Refining a minibinder against NADH-quinone oxidoreductase subunit E

The target, from Candidatus Izimaplasma: MILSEVLKKYPQQKDYLLEILIDVDKMKDDHYVSESEISRIADYLGTKESHICSVMSFYTLLSTEPRGKYIIQICKDVPCYLNDTFNVVDTVCDFLGVDMGGTTEDNLFSVEFTACIGCCDDAPAMRINDTTYNGLSKGKVITILEGYKEDIK

The starting 74-residue binder: SPHVRVVVGGNYSEAYRLFLRERVSEEDMMEFLRILAILLANEDYGKVESFELKSGRTMSVMIDKDENLHIVIQ

Co-folded model of the target and the binder:
């Protein structure tokens, strides 16, 4: 269903491989492209599954394995020396009970490093799916993550 | 480092880790992925494609005939 809708947006041209992969990964709740979807994309574009897998080996943009519903991305380019008494990675990982690169047992969160997101002057920063949070403190991080964990209905 | 070279054989996770260490921006990583996808799709083995990073350095990308990925940042 999701894949069929994505493919309708693009002509059968190899140039659109990346856009197709990004749309599928982003629109699925578990944020990955399955083996069956890879096979269908390869057939649609007339390319090899192995080539698609090679493109997809970049962890922060695309995944061939299920990830959490909320992808927490911590910018590695943010200078830690601006706040050497506070570690965003340790705070997030300790609160969620996972290591960097891990996914929580309830499949709600995944944690990963990412490239610069343009918040260098308002460090530390993190992004959760499409929402960027900057000027972080330990308390602010915990408050943000509690908001995602606790759906008050 | 003024010259960085990586050879990645079919598993590009090392390229991502390189890009994090070298502070390659997300926008530049997207350009790399577009180049990679086109080189693979067209089977342009041995063809070197280059582009300028936001830092002013140049990234050069080539896939050899064994589909090993070669990246040079300088």
């Amino acid at each position: 269903m999701i894949l069929s809708e994505v493919l309708k947006k693009y002509p059968q041209q190899k140039d659109y491989l990346l856009e197709i992969l990004i749309d599928v990964d982003k629109m699925k709740d578990d944020h990955y492209v399955s083996e069956s979807e890879i096979s269908r994309i390869a057939d649609y574009l007339g390319t090899k599954e192995s080539h698609i897998c090679s493109v997809m080996s970049f962890y922060t943009l695309l995944s061939t394995e299920p990830r959490g519903k909320y992808i927490i991305q911590i910018c590695k380019d943010v200078p830690c020396y601006l706040n050497d008494t506070f570690n965003v990675v340790d705070t997030v990982c300790d609160f969620l009970g996972v290591d960097m690169g891990g996914t929580t047992e309830d499949n709600l969160f995944s944690v990963e490093f990412t490239a610069c997101i343009g918040c260098c002057d308002d460090a530390p920063a993190m992004r959760i799916n499409d929402t960027t949070y900057n000027g972080l403190s330990k308390g602010k991080v915990i408050t943000i993550l509690e908001g995602y964990k606790e759906d008050i209905k | 480092s003024p010259h960085v070279r990586v050879v990645v054989g079919g598993n590009y996770s090392e390229a991502y880790r390189l890009f994090l260490r070298e502070r390659v921006s997300e926008e530049d990583m997207m350009e790399f992925l577009r180049i990679l996808a086109i080189l693979l799709a067209n089977e342009d083995y041995g063809k070197v494609e280059s582009f300028e990073l936001k830092s002013g350095r140049t990234m050069s990308v080539m896939i050899d005939k064994d589909e090993n990925l070669h990246i040079v940042i300088q």

The site combined a hydrophobic helical surface (Leu18, Val55, Phe58, Leu61) with polar target residues such as Lys14, Asp15, Glu19, Lys48 and His51. The binder met it mainly through two helices and adjoining loops. Every reported effect rests on a computed assessment of a modelled interface; neither structures nor outcomes were measured. Each round made substitutions in the best design so far and was compared with it.

1. Tyr16→Lys and Phe19→Asn, in helix 1, decreased predicted affinity. Both rings had packed against target Phe58, and Tyr16 had also hydrogen-bonded to the target's Phe113 backbone. The variant could not be placed reliably, perhaps because polar side chains covered Phe58 poorly.

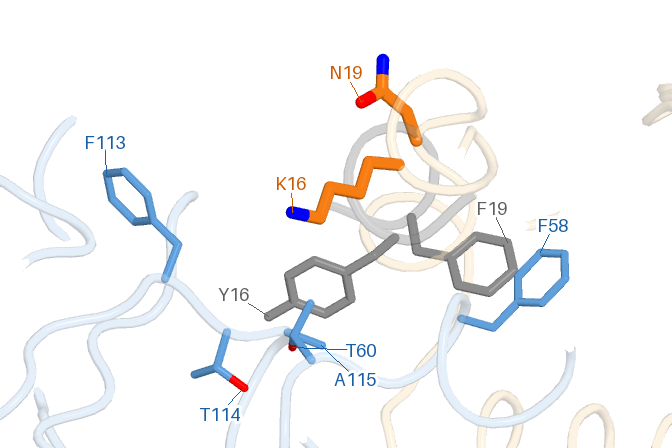
Tyr16→Lys and Phe19→Asn near target Phe58, Thr60 and Phe113, with old side chains gray, new ones orange and target residues blue. Here and below, any dashes link polar atoms that lie close in one sampled model; the text follows the consensus of the predictions, so the two can differ.

2. With Arg34→Phe in helix 2, predicted binding was much weaker. Arginine had lain against target Leu18 and formed a salt bridge with Glu19. Phenylalanine cannot pair with a carboxylate, which may explain why no dependable pose emerged.

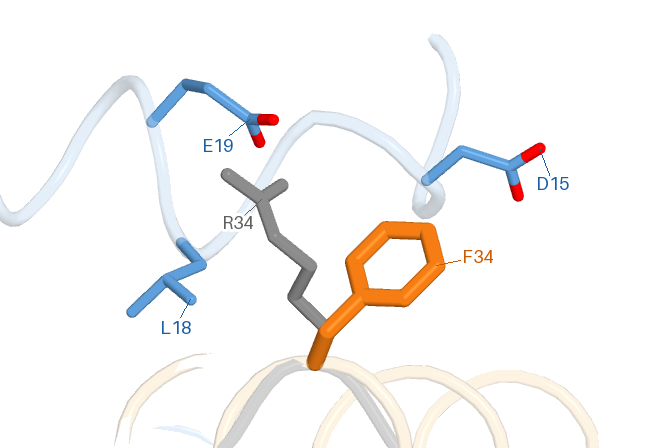
Arg34→Phe laid onto the earlier pose, beside target Asp15, Leu18 and Glu19.

3. The loop substitution Asn11→Tyr weakened predicted binding. Asparagine had made no consistent target contact and the variant's placement was uncertain, so the contacts offered no explanation.

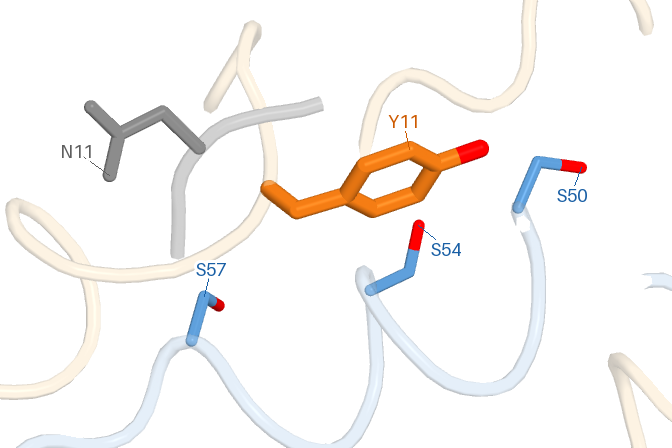
Asn11→Tyr laid onto the earlier pose, near target Ser50, Ser54 and Ser57.

4. Ser13→Leu in helix 1 and Glu43→Gln in a loop sharply decreased predicted affinity. Ser13 had only grazed target Ser57, whereas Glu43 had paired with target Lys48 and rested against His51. Losing that charge was a plausible cause, but leucine's effect could not be separated, and the pose was unresolved.

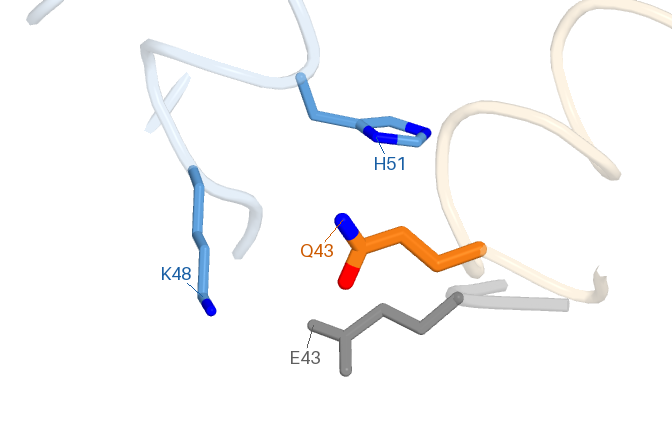
Glu43→Gln beside target Lys48 and His51.

5. Leu20→Phe in helix 1 increased predicted affinity. Leucine had packed against target Lys76; the ring also reached Thr114 and Ala115. That broader coverage apparently outweighed losses elsewhere, including the hydrogen bond from binder Tyr16 to target Phe113. Phe20 was carried forward.

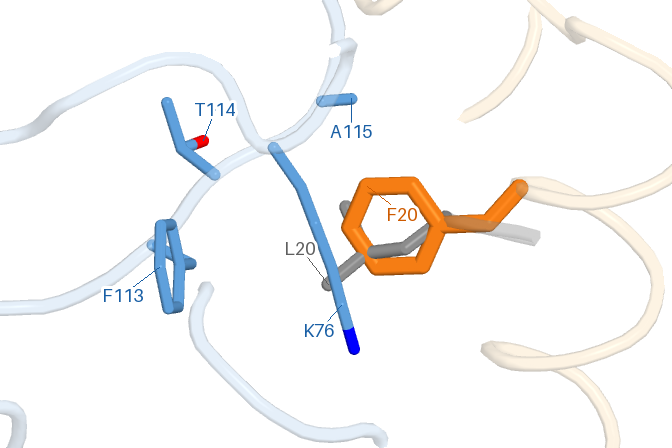
Leu20→Phe among target Lys76, Thr114 and Ala115.

6. Tyr16→Arg in helix 1 and Arg23→Gln in the following loop gave weaker predicted binding. Tyrosine had packed against target Phe58, Tyr59 and Thr60 and made hydrogen bonds to Thr60 and the Ala115 backbone. Arg23 had formed a salt bridge with target Asp77. Losing either the ring or that bridge could have mattered; no trustworthy pose distinguished them.

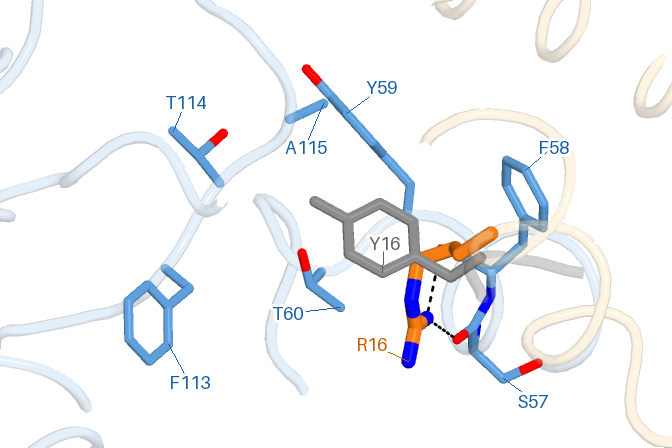
Tyr16→Arg near target Phe58, Tyr59, Thr60 and Ala115.

7. Predicted affinity decreased with Phe20→Trp. Tryptophan kept the contact with target Lys76 but lost Thr114 and Ala115, although binder Met30 regained target Ile22. The larger ring probably fitted this surface less well, so Phe20 stayed.

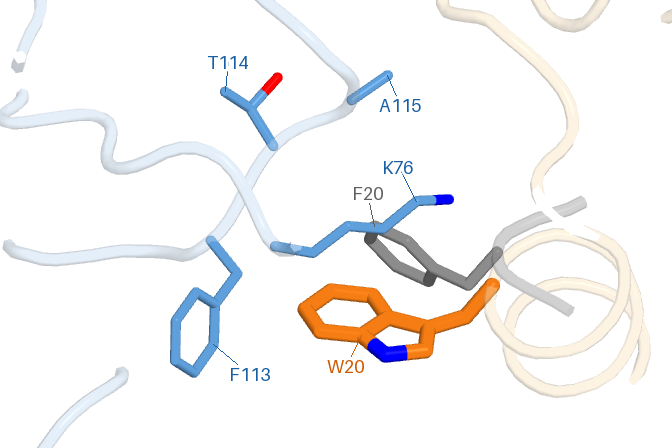
Phe20→Trp near target Lys76, Thr114 and Ala115.

8. Phe19→His and Glu43→Arg made predicted binding far weaker. The first put a more polar ring where helix 1 had met target Phe58. The second reversed the loop charge that had paired with target Lys48, inviting repulsion. Either could have left the model unable to settle on a pose.

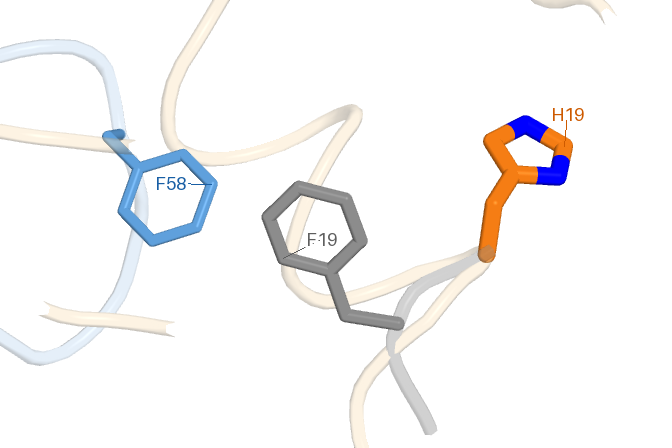
Phe19→His laid onto the earlier pose, beside target Phe58.

9. Glu67→Gly, in strand 4, caused a large decrease in predicted affinity. Glutamate had hydrogen-bonded to target His51. Glycine removed that side chain and may also have loosened the strand, and the variant had no convincing placement.

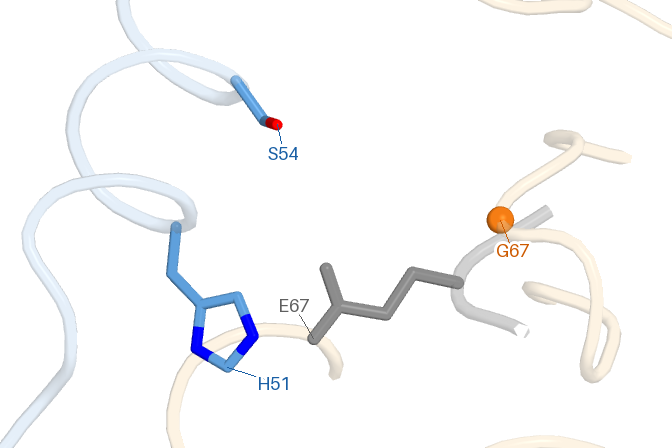
Glu67→Gly near target His51 and Ser54.

10. Phe20→Met in helix 1 and Asn42→His in helix 2 made predicted binding much stronger. Methionine kept the ring's contacts with target Lys76, Thr114 and Ala115. Where asparagine had only brushed target Lys14 and Asp15, histidine packed against the former and hydrogen-bonded to the latter. A ring that can also donate a hydrogen bond seemed suited to this polar edge, though neither substitution was tried alone. Both were retained.

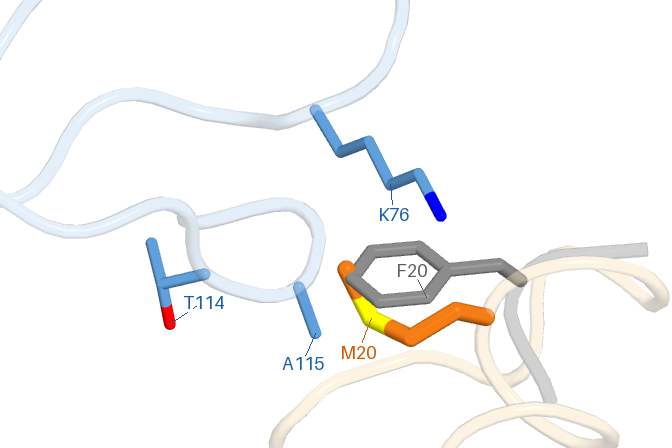
Phe20→Met among target Lys76, Thr114 and Ala115.

11. After Tyr12→Ala in a loop and His42→Leu in helix 2, predicted affinity decreased steeply. Tyr12 had packed against target Ser54 and Phe58, with a backbone hydrogen bond to Ser57. Alanine offered little packing surface, and leucine could not replace histidine's bond to target Asp15. Both losses may have contributed; the pose was indeterminate.

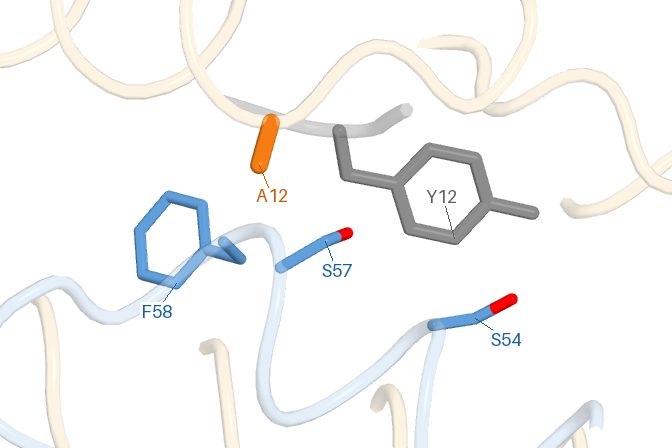
Tyr12→Ala laid onto the earlier pose, near target Ser54, Ser57 and Phe58.

12. Tyr16→Val in helix 1 and Leu36→Phe in helix 2 increased predicted affinity. The binder shifted, and position 16 kept target Phe58 while exchanging Thr60 for Leu61, Leu62 and Glu65. Phe36 packed against target Val55 and Phe58, where leucine had only skimmed Phe58. Binder Met20 moved from target Lys76 and Thr114 to Arg67. Less bulk on one helix and more on the other may have seated the pair better on the hydrophobic surface. This became the best design so far.

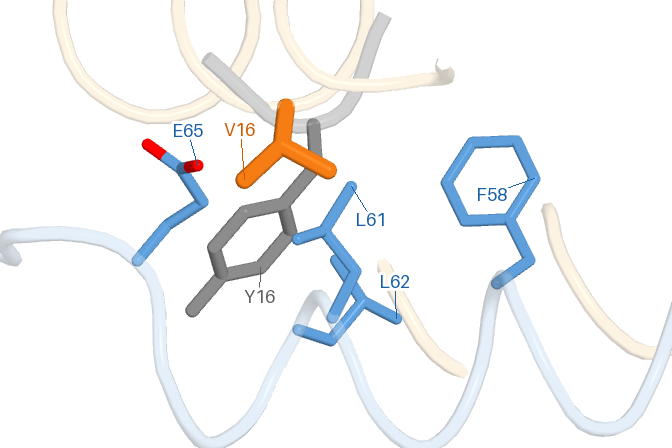
Tyr16→Val with target Phe58, Leu61, Leu62 and Glu65, the old binder laid onto the new pose.

13. Predicted binding was far weaker with Phe36→Trp in helix 2 and Glu43→Asn in the loop. Tryptophan added target Ser54 to Val55 and Phe58, but asparagine lost the Lys48 salt bridge and scarcely reached His51. The binder moved, parting Val16 from target Leu61 and Glu65, and Met20 from Arg67. Extra bulk, lost charge or both could have been responsible.

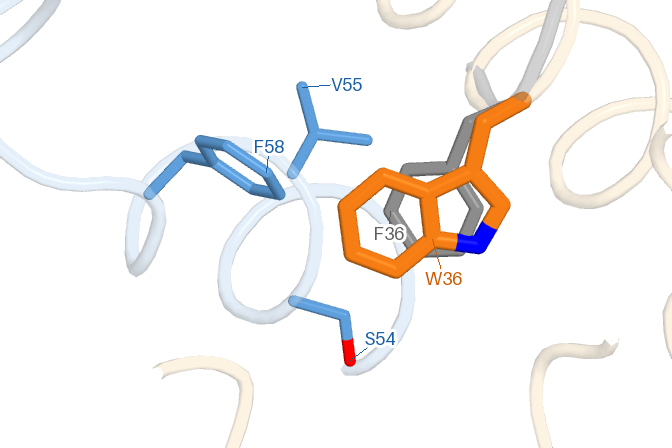
Phe36→Trp with target Ser54, Val55 and Phe58, the old binder laid onto the new pose.

14. Leu69→Lys in strand 4 decreased predicted affinity. Lysine packed against target Phe58, which leucine had hardly contacted, but the pose changed. Binder Val16 again lost target Leu61 and Glu65, and Met20 lost Arg67. A charge beside the hydrophobic patch may have disturbed the fit.

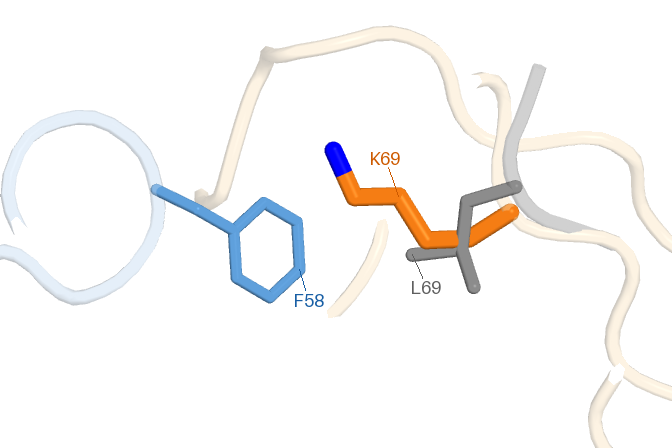
Leu69→Lys beside target Phe58, the old binder laid onto the new pose.

15. Val16→Tyr and Met20→Leu, which restored helix 1's starting residues, weakened predicted binding. Tyrosine met target Phe58 and Tyr59 but not Leu61, Leu62 or Glu65, and leucine lay against Lys76 and Ala115 instead of Arg67. In the shifted pose, binder Arg23 and Glu26 regained salt bridges, while Arg34 lost target Glu19 and Phe36 lost Phe58. This suggested that the residues on the two helices worked together.

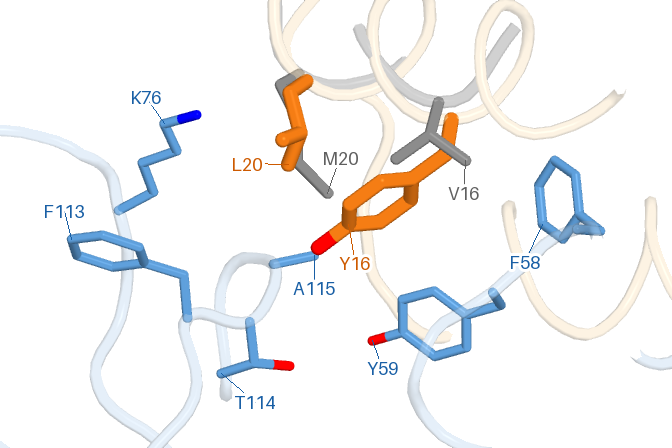
Val16→Tyr and Met20→Leu near target Phe58, Tyr59, Lys76 and Ala115, the old binder laid onto the new pose.

16. Leu40→Phe in helix 2 greatly decreased predicted affinity. Phenylalanine preserved the packing and backbone hydrogen bond with target His51 and added Ser54. Yet the binder shifted, and despite new hydrogen bonds elsewhere, Val16 lost target Leu61 and Glu65 while Met20 lost Arg67. The ring was probably too bulky for the previous pose.

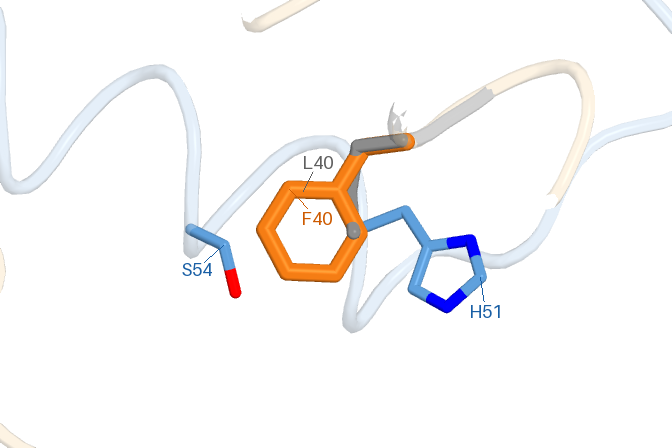
Leu40→Phe with target His51 and Ser54, the old binder laid onto the new pose.

The best design overall came from round 12 and differed from the start by Tyr16→Val, Leu20→Met, Leu36→Phe and Asn42→His. Its interface was modelled with confidence, and its predicted binding was much stronger than the starting design's.

Its sequence: SPHVRVVVGGNYSEAVRLFMRERVSEEDMMEFLRIFAILLAHEDYGKVESFELKSGRTMSVMIDKDENLHIVIQ

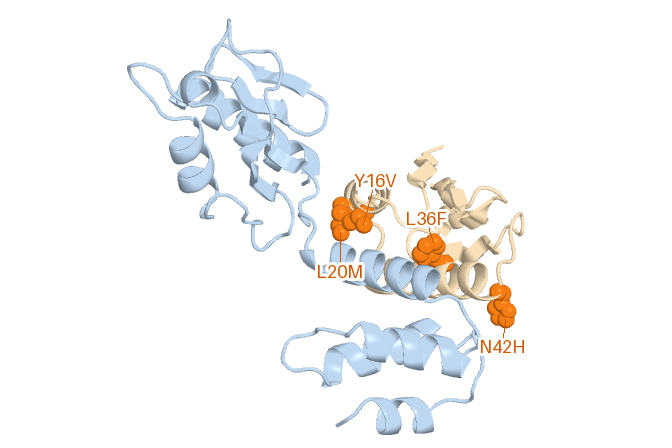
The final complex, with the target pale blue, the binder pale orange and side chains differing from the start as orange spheres.

The predictions favored a hydrophobic center around target Val55, Phe58, Leu61 and Leu62, covered by binder Tyr12, Ala15, Val16, Phe19, Met29, Phe32, Leu33 and Phe36. A compact side chain at 16 accompanied by a phenyl ring at 36 suited this surface, with flexible methionine at 20 and leucine at 40. Around it, they favored matched polar partners: binder Arg34 for target Glu19, His42 for Asp15, Glu43 for Lys48 and Glu67 for His51, although the support for positions 42 and 43 came only from paired substitutions. The changes to avoid were removing these partners, placing polar or charged side chains near target Phe58, and adding excess bulk, such as tryptophan at 20 or phenylalanine at 40. An added local contact did not raise predicted affinity when the binder gave up a better overall fit to make it.